Target, a bacterial DUF2267 domain-containing protein: MNYDTFVGQVQHRARLGSKGDAVAAIRSTLETLAERLTMEEARDLASQLPREIGIYLAIMPELYAQRMSLDDFFQLVAARGGVDVPGAVYHARVVMEVLGEAVSPGEIQDICAQLPEEFRSLIEAGSHGQLKRH

Starting minibinder: SEQEEIQEEIIEDILKLFRDNPKLMRALLKNLKKLVEEEDDEEYKKFLKRLFKRAYEEYKFMWKYYGGEEDEEMEEIEKEVLNN

This is the structural model for those sequences.
């Protein structure tokens, strides 16, 4: 999946009015995810993405690897993306959905195995290809 | 070009994350050195070097502003990244 397709899919599925808004959702989600992953995991994930997407994962130094709850995750995504928390939850799930289509199932499984159980719903939502929940 | 505009936005987005913390900016610069060393694509390596150059300029300004002495390690890293 190339850059334009990744951004376009996020923009479409998250119903965002601009590419700039889609990039903000992607950036805020991936930067925050990178702080919860080891540097090795983040770089392995980034290697399967378009370079201008993967850079937000690959650039994060491990010096500030955080023990981050899922609620902390969404609060950081909201702050970084300039949206409220419900918007951040929706954006993060859409970004993870598109991410899951761009990378190997093995990489998604590796991430799931390394994260606390509460993160599984976020990662597995990405495996389904749609955020069609009531 | 559109690719250059995307890359300029990425540079600014990344610099914003580190701009207020000289220790984090230093960690970014060391991480970028590794990314440049590992990169085989010449066009993407040019982008990474541009990002390094801008981060290094901000690091030097931050260091000078906070009264630090010359950072010889980072001077050698800068030469290695930008002059190779």
């Amino acid at each position: 999946m190339n850059y334009d397709t990744f951004v376009g899919q996020v923009q479409h599925r998250a119903r965002l009015g601009s590419k700039g808004d889609a990039v903000a959702a992607i950036r805020s989600t991936l930067e925050t995810l990178a702080e919860r992953l080891t540097m090795e995991e983040a770089r392995d994930l980034a290697s399967q993405l378009p370079r201008e997407i993967g850079i937000y994962l690959a650039i994060m130094p491990e010096l500030y690897a955080q023990r981050m709850s899922l609620d902390d995750f969404f609060q950081l995504v909201a702050a970084r993306g300039g949206v409220d928390v419900p918007g951040a939850v929706y954006h993060a799930r859409v970004v993870m959905e598109v991410l899951g289509e761009a990378v190997s199932p093995g990489e998604i499984q590796d991430i799931c195995a390394q994260l606390p159980e509460e993160f599984r719903s976020l990662i597995e939502a990405g495996s389904h290809g749609q955020l069609k929940r009531h | 070009s559109e690719q250059e505009e995307i890359q300029e936005e990425i540079i600014e987005d990344i610099l914003k994350l580190f701009r207020d913390n000289p220790k984090l900016m230093r960690a970014l610069l060391k991480n970028l050195k590794k990314l440049v060393e590992e990169e085989d694509d010449e066009e993407y390596k040019k982008f990474l070097k541009r990002l390094f150059k801008r981060a290094y300029e901000e690091y030097k300004f931050m260091w000078k502003y906070y009264g630090g002495e010359e950072d010889e390690e980072m001077e050698e890293i800068e030469k290695e990244v930008l002059n190779n």

All structures and binding effects described here are computed predictions, and none has been measured.

## Step 1: E2->D and I14->V

Both substitutions shorten side chains in the binder's first helix, where E2 lies near the like-charged target residue D4 and I14 rests against target Y56 and I59.

The modelled interaction is essentially unchanged, so the starting design remains the baseline. D2 has no lasting target contact, and V14 keeps I59 but loses Y56. Relief of repulsion may offset lost packing, or both effects may be small.

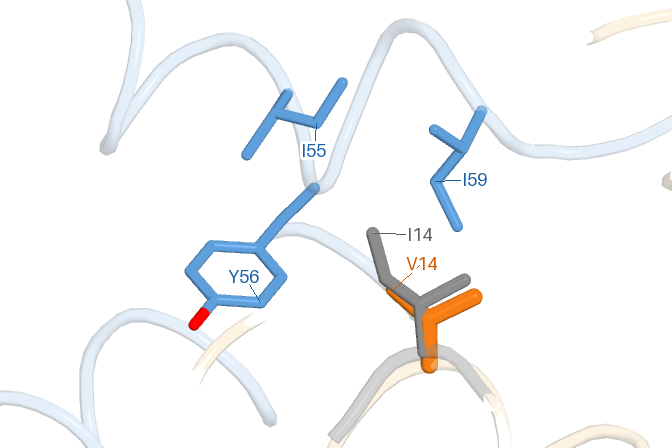
I14->V near target I55, Y56 and I59, with the old side chain gray, the new one orange and target residues blue. Here and below, any dashes link polar atoms that lie close in one sampled model; the discussion ignores those that don't recur across predictions.

## Step 2: I10->W and E39->Y

Binder I10, in helix 1, nestles against target E52, I55 and Y56. Binder E39, in the loop after helix 2, forms a salt bridge with target R51.

The variant is predicted to bind far worse and is dropped. It has no reliable placement on the target. Tryptophan may be too large for the site, and tyrosine cannot replace a charge pair, but either could be responsible.

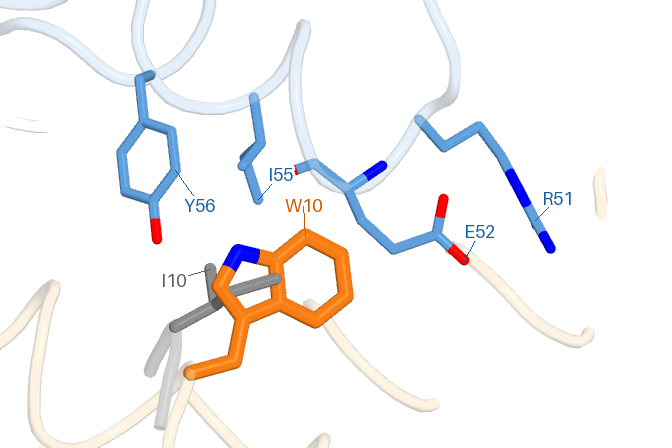
I10->W with target R51, E52, I55 and Y56.

## Step 3: D13->H

In binder helix 1, D13 lies against target R27, forms a salt bridge with it and hydrogen-bonds to target Y56.

The modelled interaction gets weaker, and the baseline keeps D13. Histidine hydrogen-bonds to target R27 and E31 and touches R27 and Y56. In this design, those contacts apparently do not make up for the lost salt bridge and hydrogen bond to Y56.

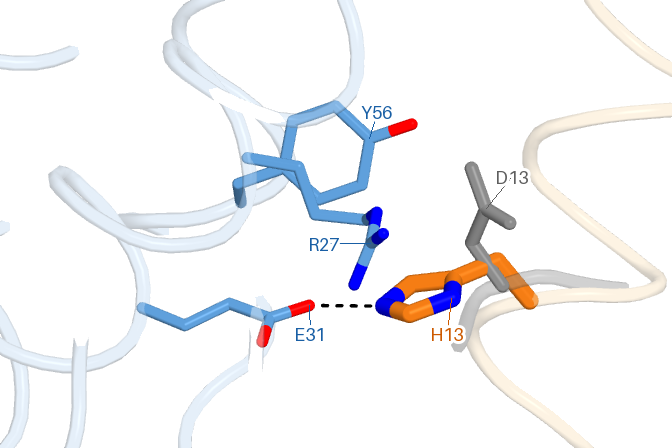
D13->H with target R27, E31 and Y56.

## Step 4: Y44->W

Y44, in the binder's third helix, leans on target R51 and hydrogen-bonds to its backbone.

With tryptophan, the design is predicted to bind better and becomes the baseline. The hydrogen bond disappears, but W44 spreads across target R51, E52 and I55. Charged side chains have nonpolar stems, and covering them with a broad ring probably repays the lost bond.

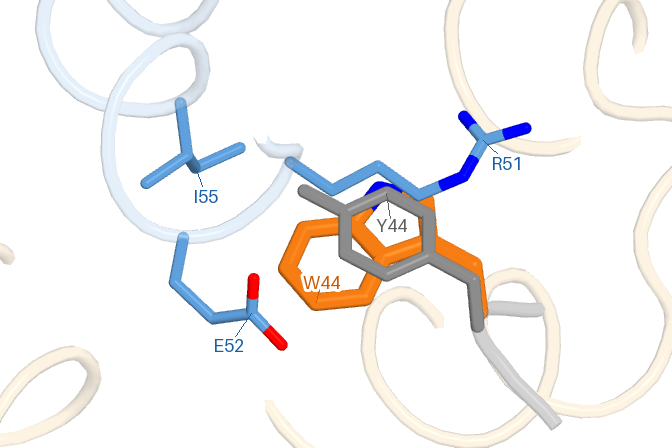
Y44->W with target R51, E52 and I55.

## Step 5: D41->W

Binder D41 sits in the loop before helix 3 and only grazes target R51.

Predicted binding is far worse, with no dependable pose, so D41 stays. Such a marginal contact does not explain the loss. Aspartate often stabilizes turns and the starts of helices, so it may help shape the binder itself.

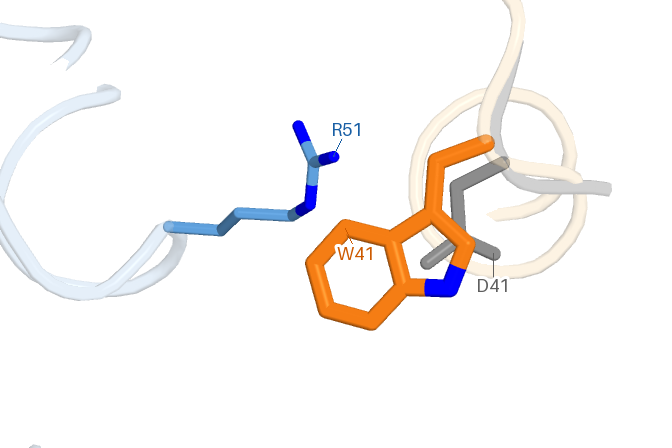
D41->W overlaid on the baseline's pose, with target R51.

## Step 6: I14->F

This substitution puts an aromatic ring in binder helix 1, where I14 now touches target I59.

The modelled interaction weakens, and I14 is retained. F14 reaches target I55, Y56 and I59, but binder L17 loses contact with target E31. The ring may nudge the helix out of place, so touching more residues need not mean fitting better.

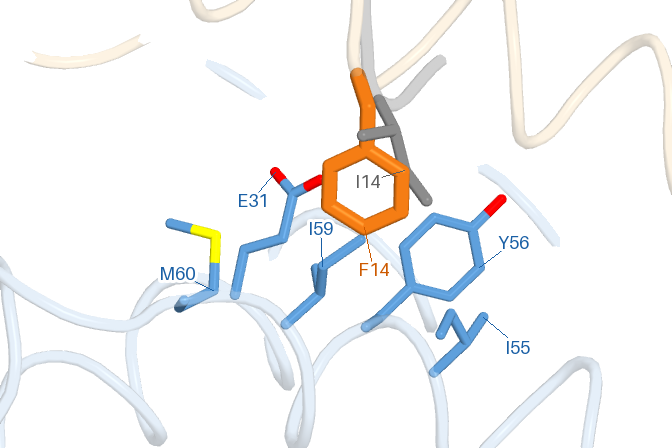
I14->F with target E31, I55, Y56, I59 and M60.

## Step 7: E39->R and W44->F

The binder's loop residue E39 pairs with target R51, while W44 in helix 3 covers target R51, E52 and I55.

Together, the substitutions make the modelled interaction far weaker, and neither is kept. The pose is too uncertain to read contacts from. Arginine would face a like charge and phenylalanine offers less surface, but their effects cannot be separated.

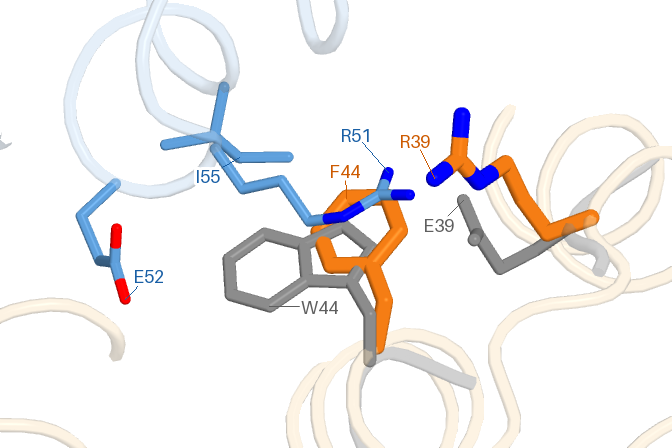
W44->F and E39->R overlaid on the baseline's pose, with target R51, E52 and I55.

## Step 8: A27->Y and D41->E

A27, in binder helix 2, meets P61 in a target loop. The binder's own loop residue D41 has only a glancing contact with target R51.

This pair is predicted to bind far worse and is set aside, with no trustworthy arrangement emerging. Tyrosine could crowd the target loop, or glutamate could disturb the binder loop despite preserving the charge.

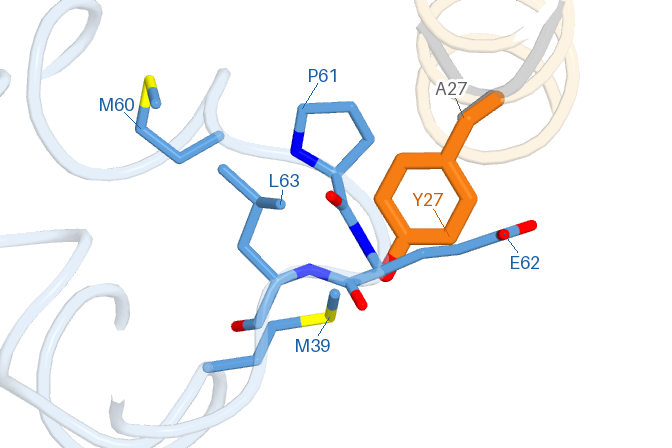
A27->Y overlaid on the baseline's pose, with target M39, M60, P61, E62 and L63.

## Step 9: I6->E

Near the start of binder helix 1, I6 is tucked against target Y3 and E52.

The modelled interaction becomes far weaker, so I6 stays. E6 leaves both partners for a salt bridge with target K19. Binder I10 also loses target I55, and binder D13 loses its hydrogen bond to target Y56. An acid probably suits neither the aromatic Y3 nor the acidic E52, and the disturbance seems to spread along the helix.

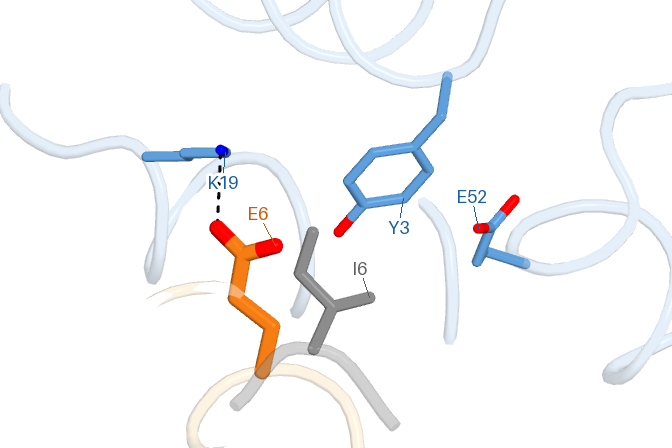
I6->E with target Y3, K19 and E52.

## Step 10: D13->H and L28->V

Binder D13, in helix 1, has its salt bridge to target R27 and hydrogen bond to target Y56. Binder L28, in helix 2, contacts target I59.

The combination is predicted to bind better, and both substitutions join W44 in the baseline. H13 hydrogen-bonds to target R27 and E31 while lying against both and Y56. V28 touches target P61 as well as I59. Elsewhere, binder F18 gains target M60 and binder K34 gains target R43, although binder I10, L17 and N31 each lose a contact.

Histidine alone was unfavorable in step 3, so the smaller valine may let the helices settle in a way that suits it. However, valine is never tested alone and the earlier design lacked W44, so the credit belongs to the combination.

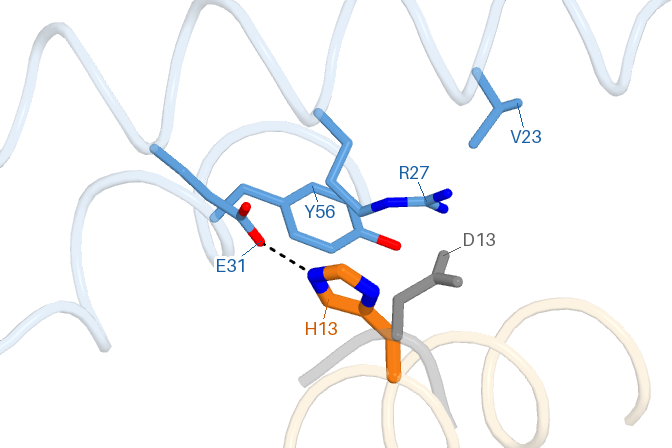
D13->H with target V23, R27, E31 and Y56.

## Step 11: E38->D

Late in binder helix 2, E38 just brushes target R43.

Predicted binding holds about steady, and the baseline keeps E38. The shorter aspartate has no persistent target contact, which suggests that the original one contributes little.

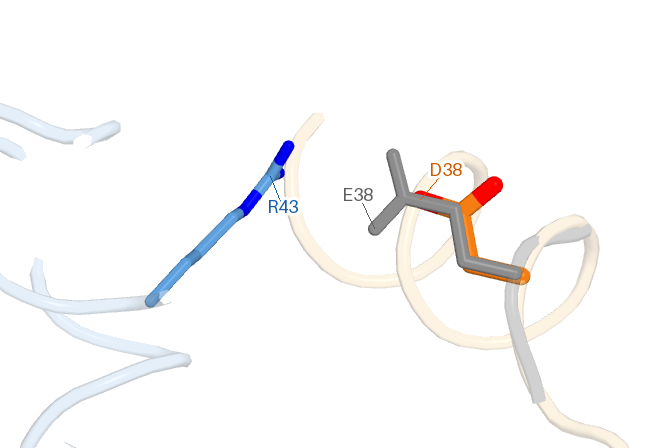
E38->D with target R43.

## Step 12: I6->W

Binder I6, still against target Y3 and E52 in helix 1, is exchanged for a much larger side chain.

The design is predicted to bind far worse and is discarded. W6 keeps E52 but loses Y3. Given the glutamate result, this site seems to require a particular shape as well as nonpolar character.

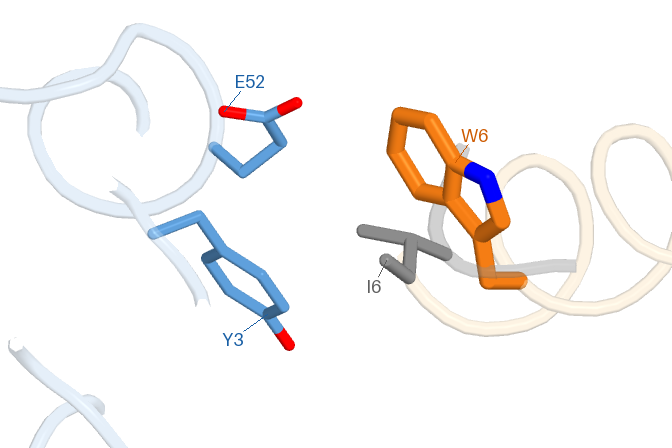
I6->W with target Y3 and E52.

## Step 13: I6->L and L48->A

Binder I6, which touches target Y3 and E52, becomes its isomer. In binder helix 3, L48 makes only faint contact with target I55.

The modelled interaction gets weaker, leaving the baseline as it is. L6 retains both partners, while A48 has no stable target contact. Binder Q7 gains a hydrogen bond to target E52, but binder H13 loses its bond to target R27, and binder I10 trades target I55 for Y56. Different branching may shift helix 1, or alanine may loosen the binder's core.

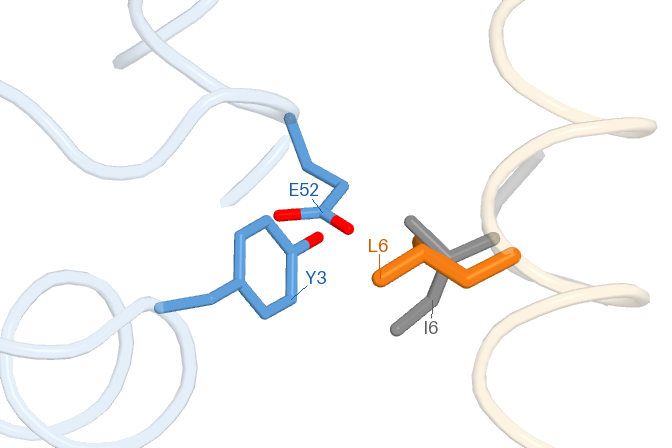
I6->L with target Y3 and E52.

## Step 14: V28->F and L48->R

V28, in binder helix 2, sits against target I59 and P61. Binder L48, in helix 3, scarcely reaches target I55.

Binding is predicted to be far worse, and both substitutions are rejected. No convincing pose is found. Phenylalanine may overfill the space beside I59, while arginine may bring charge into a nonpolar region.

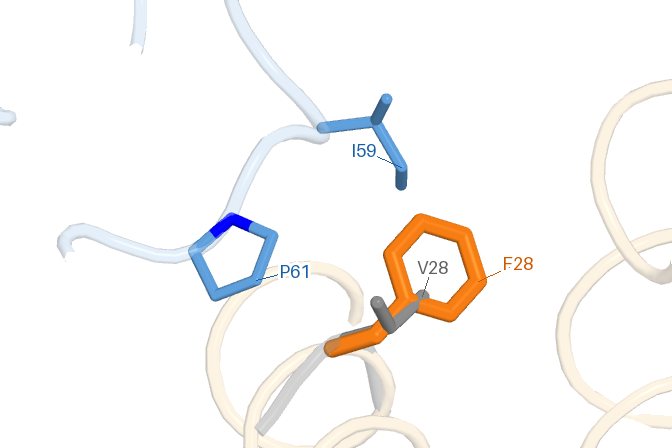
V28->F overlaid on the baseline's pose, with target I59 and P61.

## Step 15: D41->I

The binder's loop aspartate, at the fringe of target R51, is replaced by a branched nonpolar residue.

The modelled interaction is far weaker and the pose uncertain, so D41 remains. Every variant replacing it has fared this way, whether with tryptophan, isoleucine or glutamate, the last alongside another substitution. That fits a structural role without proving one.

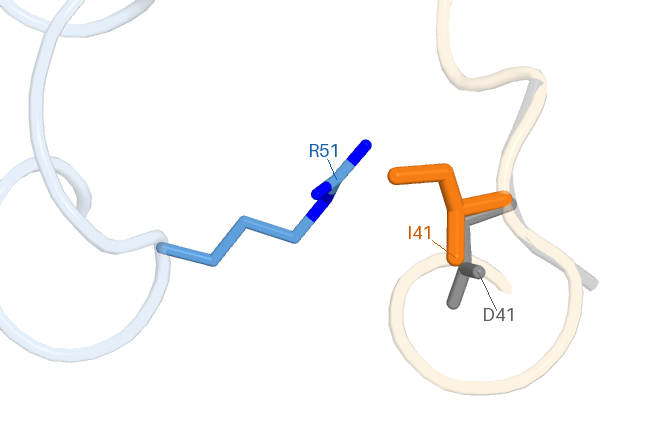
D41->I overlaid on the baseline's pose, with target R51.

## Step 16: H13->R

In binder helix 1, H13 hydrogen-bonds to target R27 and E31 and rests against both and Y56.

Arginine leaves predicted binding about level, and H13 stays in the baseline. R13 forms a salt bridge with E31 and still touches R27 and Y56, but brings positive charge close to target R27 and R80. Attraction and repulsion may roughly cancel.

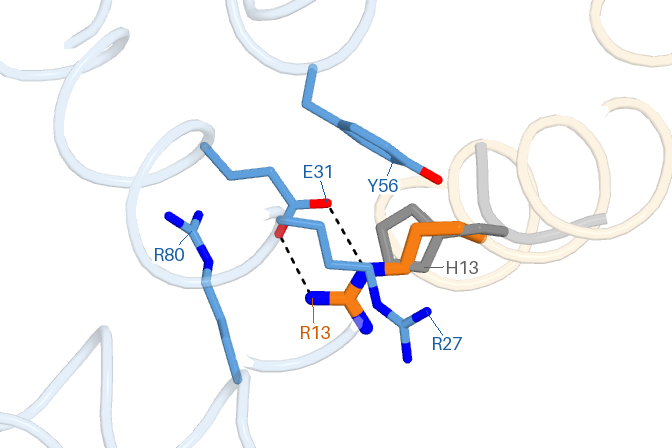
H13->R with target R27, E31, Y56 and R80.

## Step 17: H13->E and L24->R

Binder H13, in helix 1, links target R27 and E31 and touches Y56. Binder L24, in helix 2, meets target L63.

The variant is predicted to bind far worse and is not adopted. E13 touches target V23 and forms a salt bridge with target R27, and R24 forms another with target E35. Meanwhile, binder I6, I10 and F18 lose target E52, I55 and P61, respectively. The new charge pairs seem to come at the cost of packing, though neither substitution can be singled out.

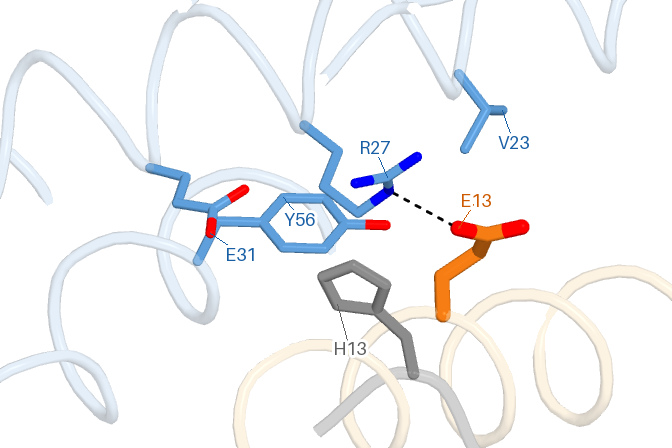
H13->E with target V23, R27, E31 and Y56.

## What the predictions favor

The best design carries D13->H, L28->V and Y44->W. It has a confidently modelled interface and is predicted to bind better than the starting design.

Final sequence: SEQEEIQEEIIEHILKLFRDNPKLMRAVLKNLKKLVEEEDDEEWKKFLKRLFKRAYEEYKFMWKYYGGEEDEEMEEIEKEVLNN

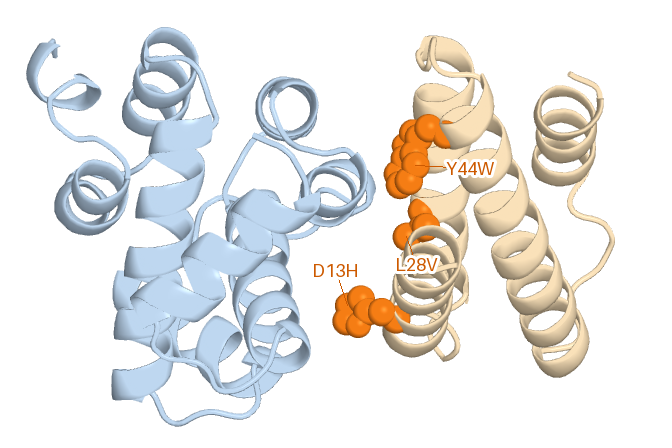
The whole final complex, with the target pale blue, the binder pale orange and side chains that differ from the start as orange spheres.

The predictions favor modest nonpolar side chains along the target surface running from Y3 and E52 through I55 and I59 to the M60, P61 and L63 loop. Binder I6, I10, I14, L17, F18, L24, V28 and L32 supply them. Position 6 does best with isoleucine, and variants adding aromatic bulk at 6, 10, 14, 27 or 28 are all predicted to bind worse, though some carry a second substitution. The place that rewards a larger ring is binder position 44, where tryptophan covers target R51 and E52.

Polar partners complete the interface. Binder H13 bridges target R27 and E31 and is favored in combination with V28, with arginine a comparable alternative. Binder N31 hydrogen-bonds to target R43 and the backbone of target I59 and M60, and binder E39 pairs with target R51, although neither is tested alone.

Shortening the acids at binder positions 2 and 38 appears to matter little, whereas the predictions favor leaving D41 untouched despite its slight contact. They also argue against giving up well-fitted packing for a new salt bridge.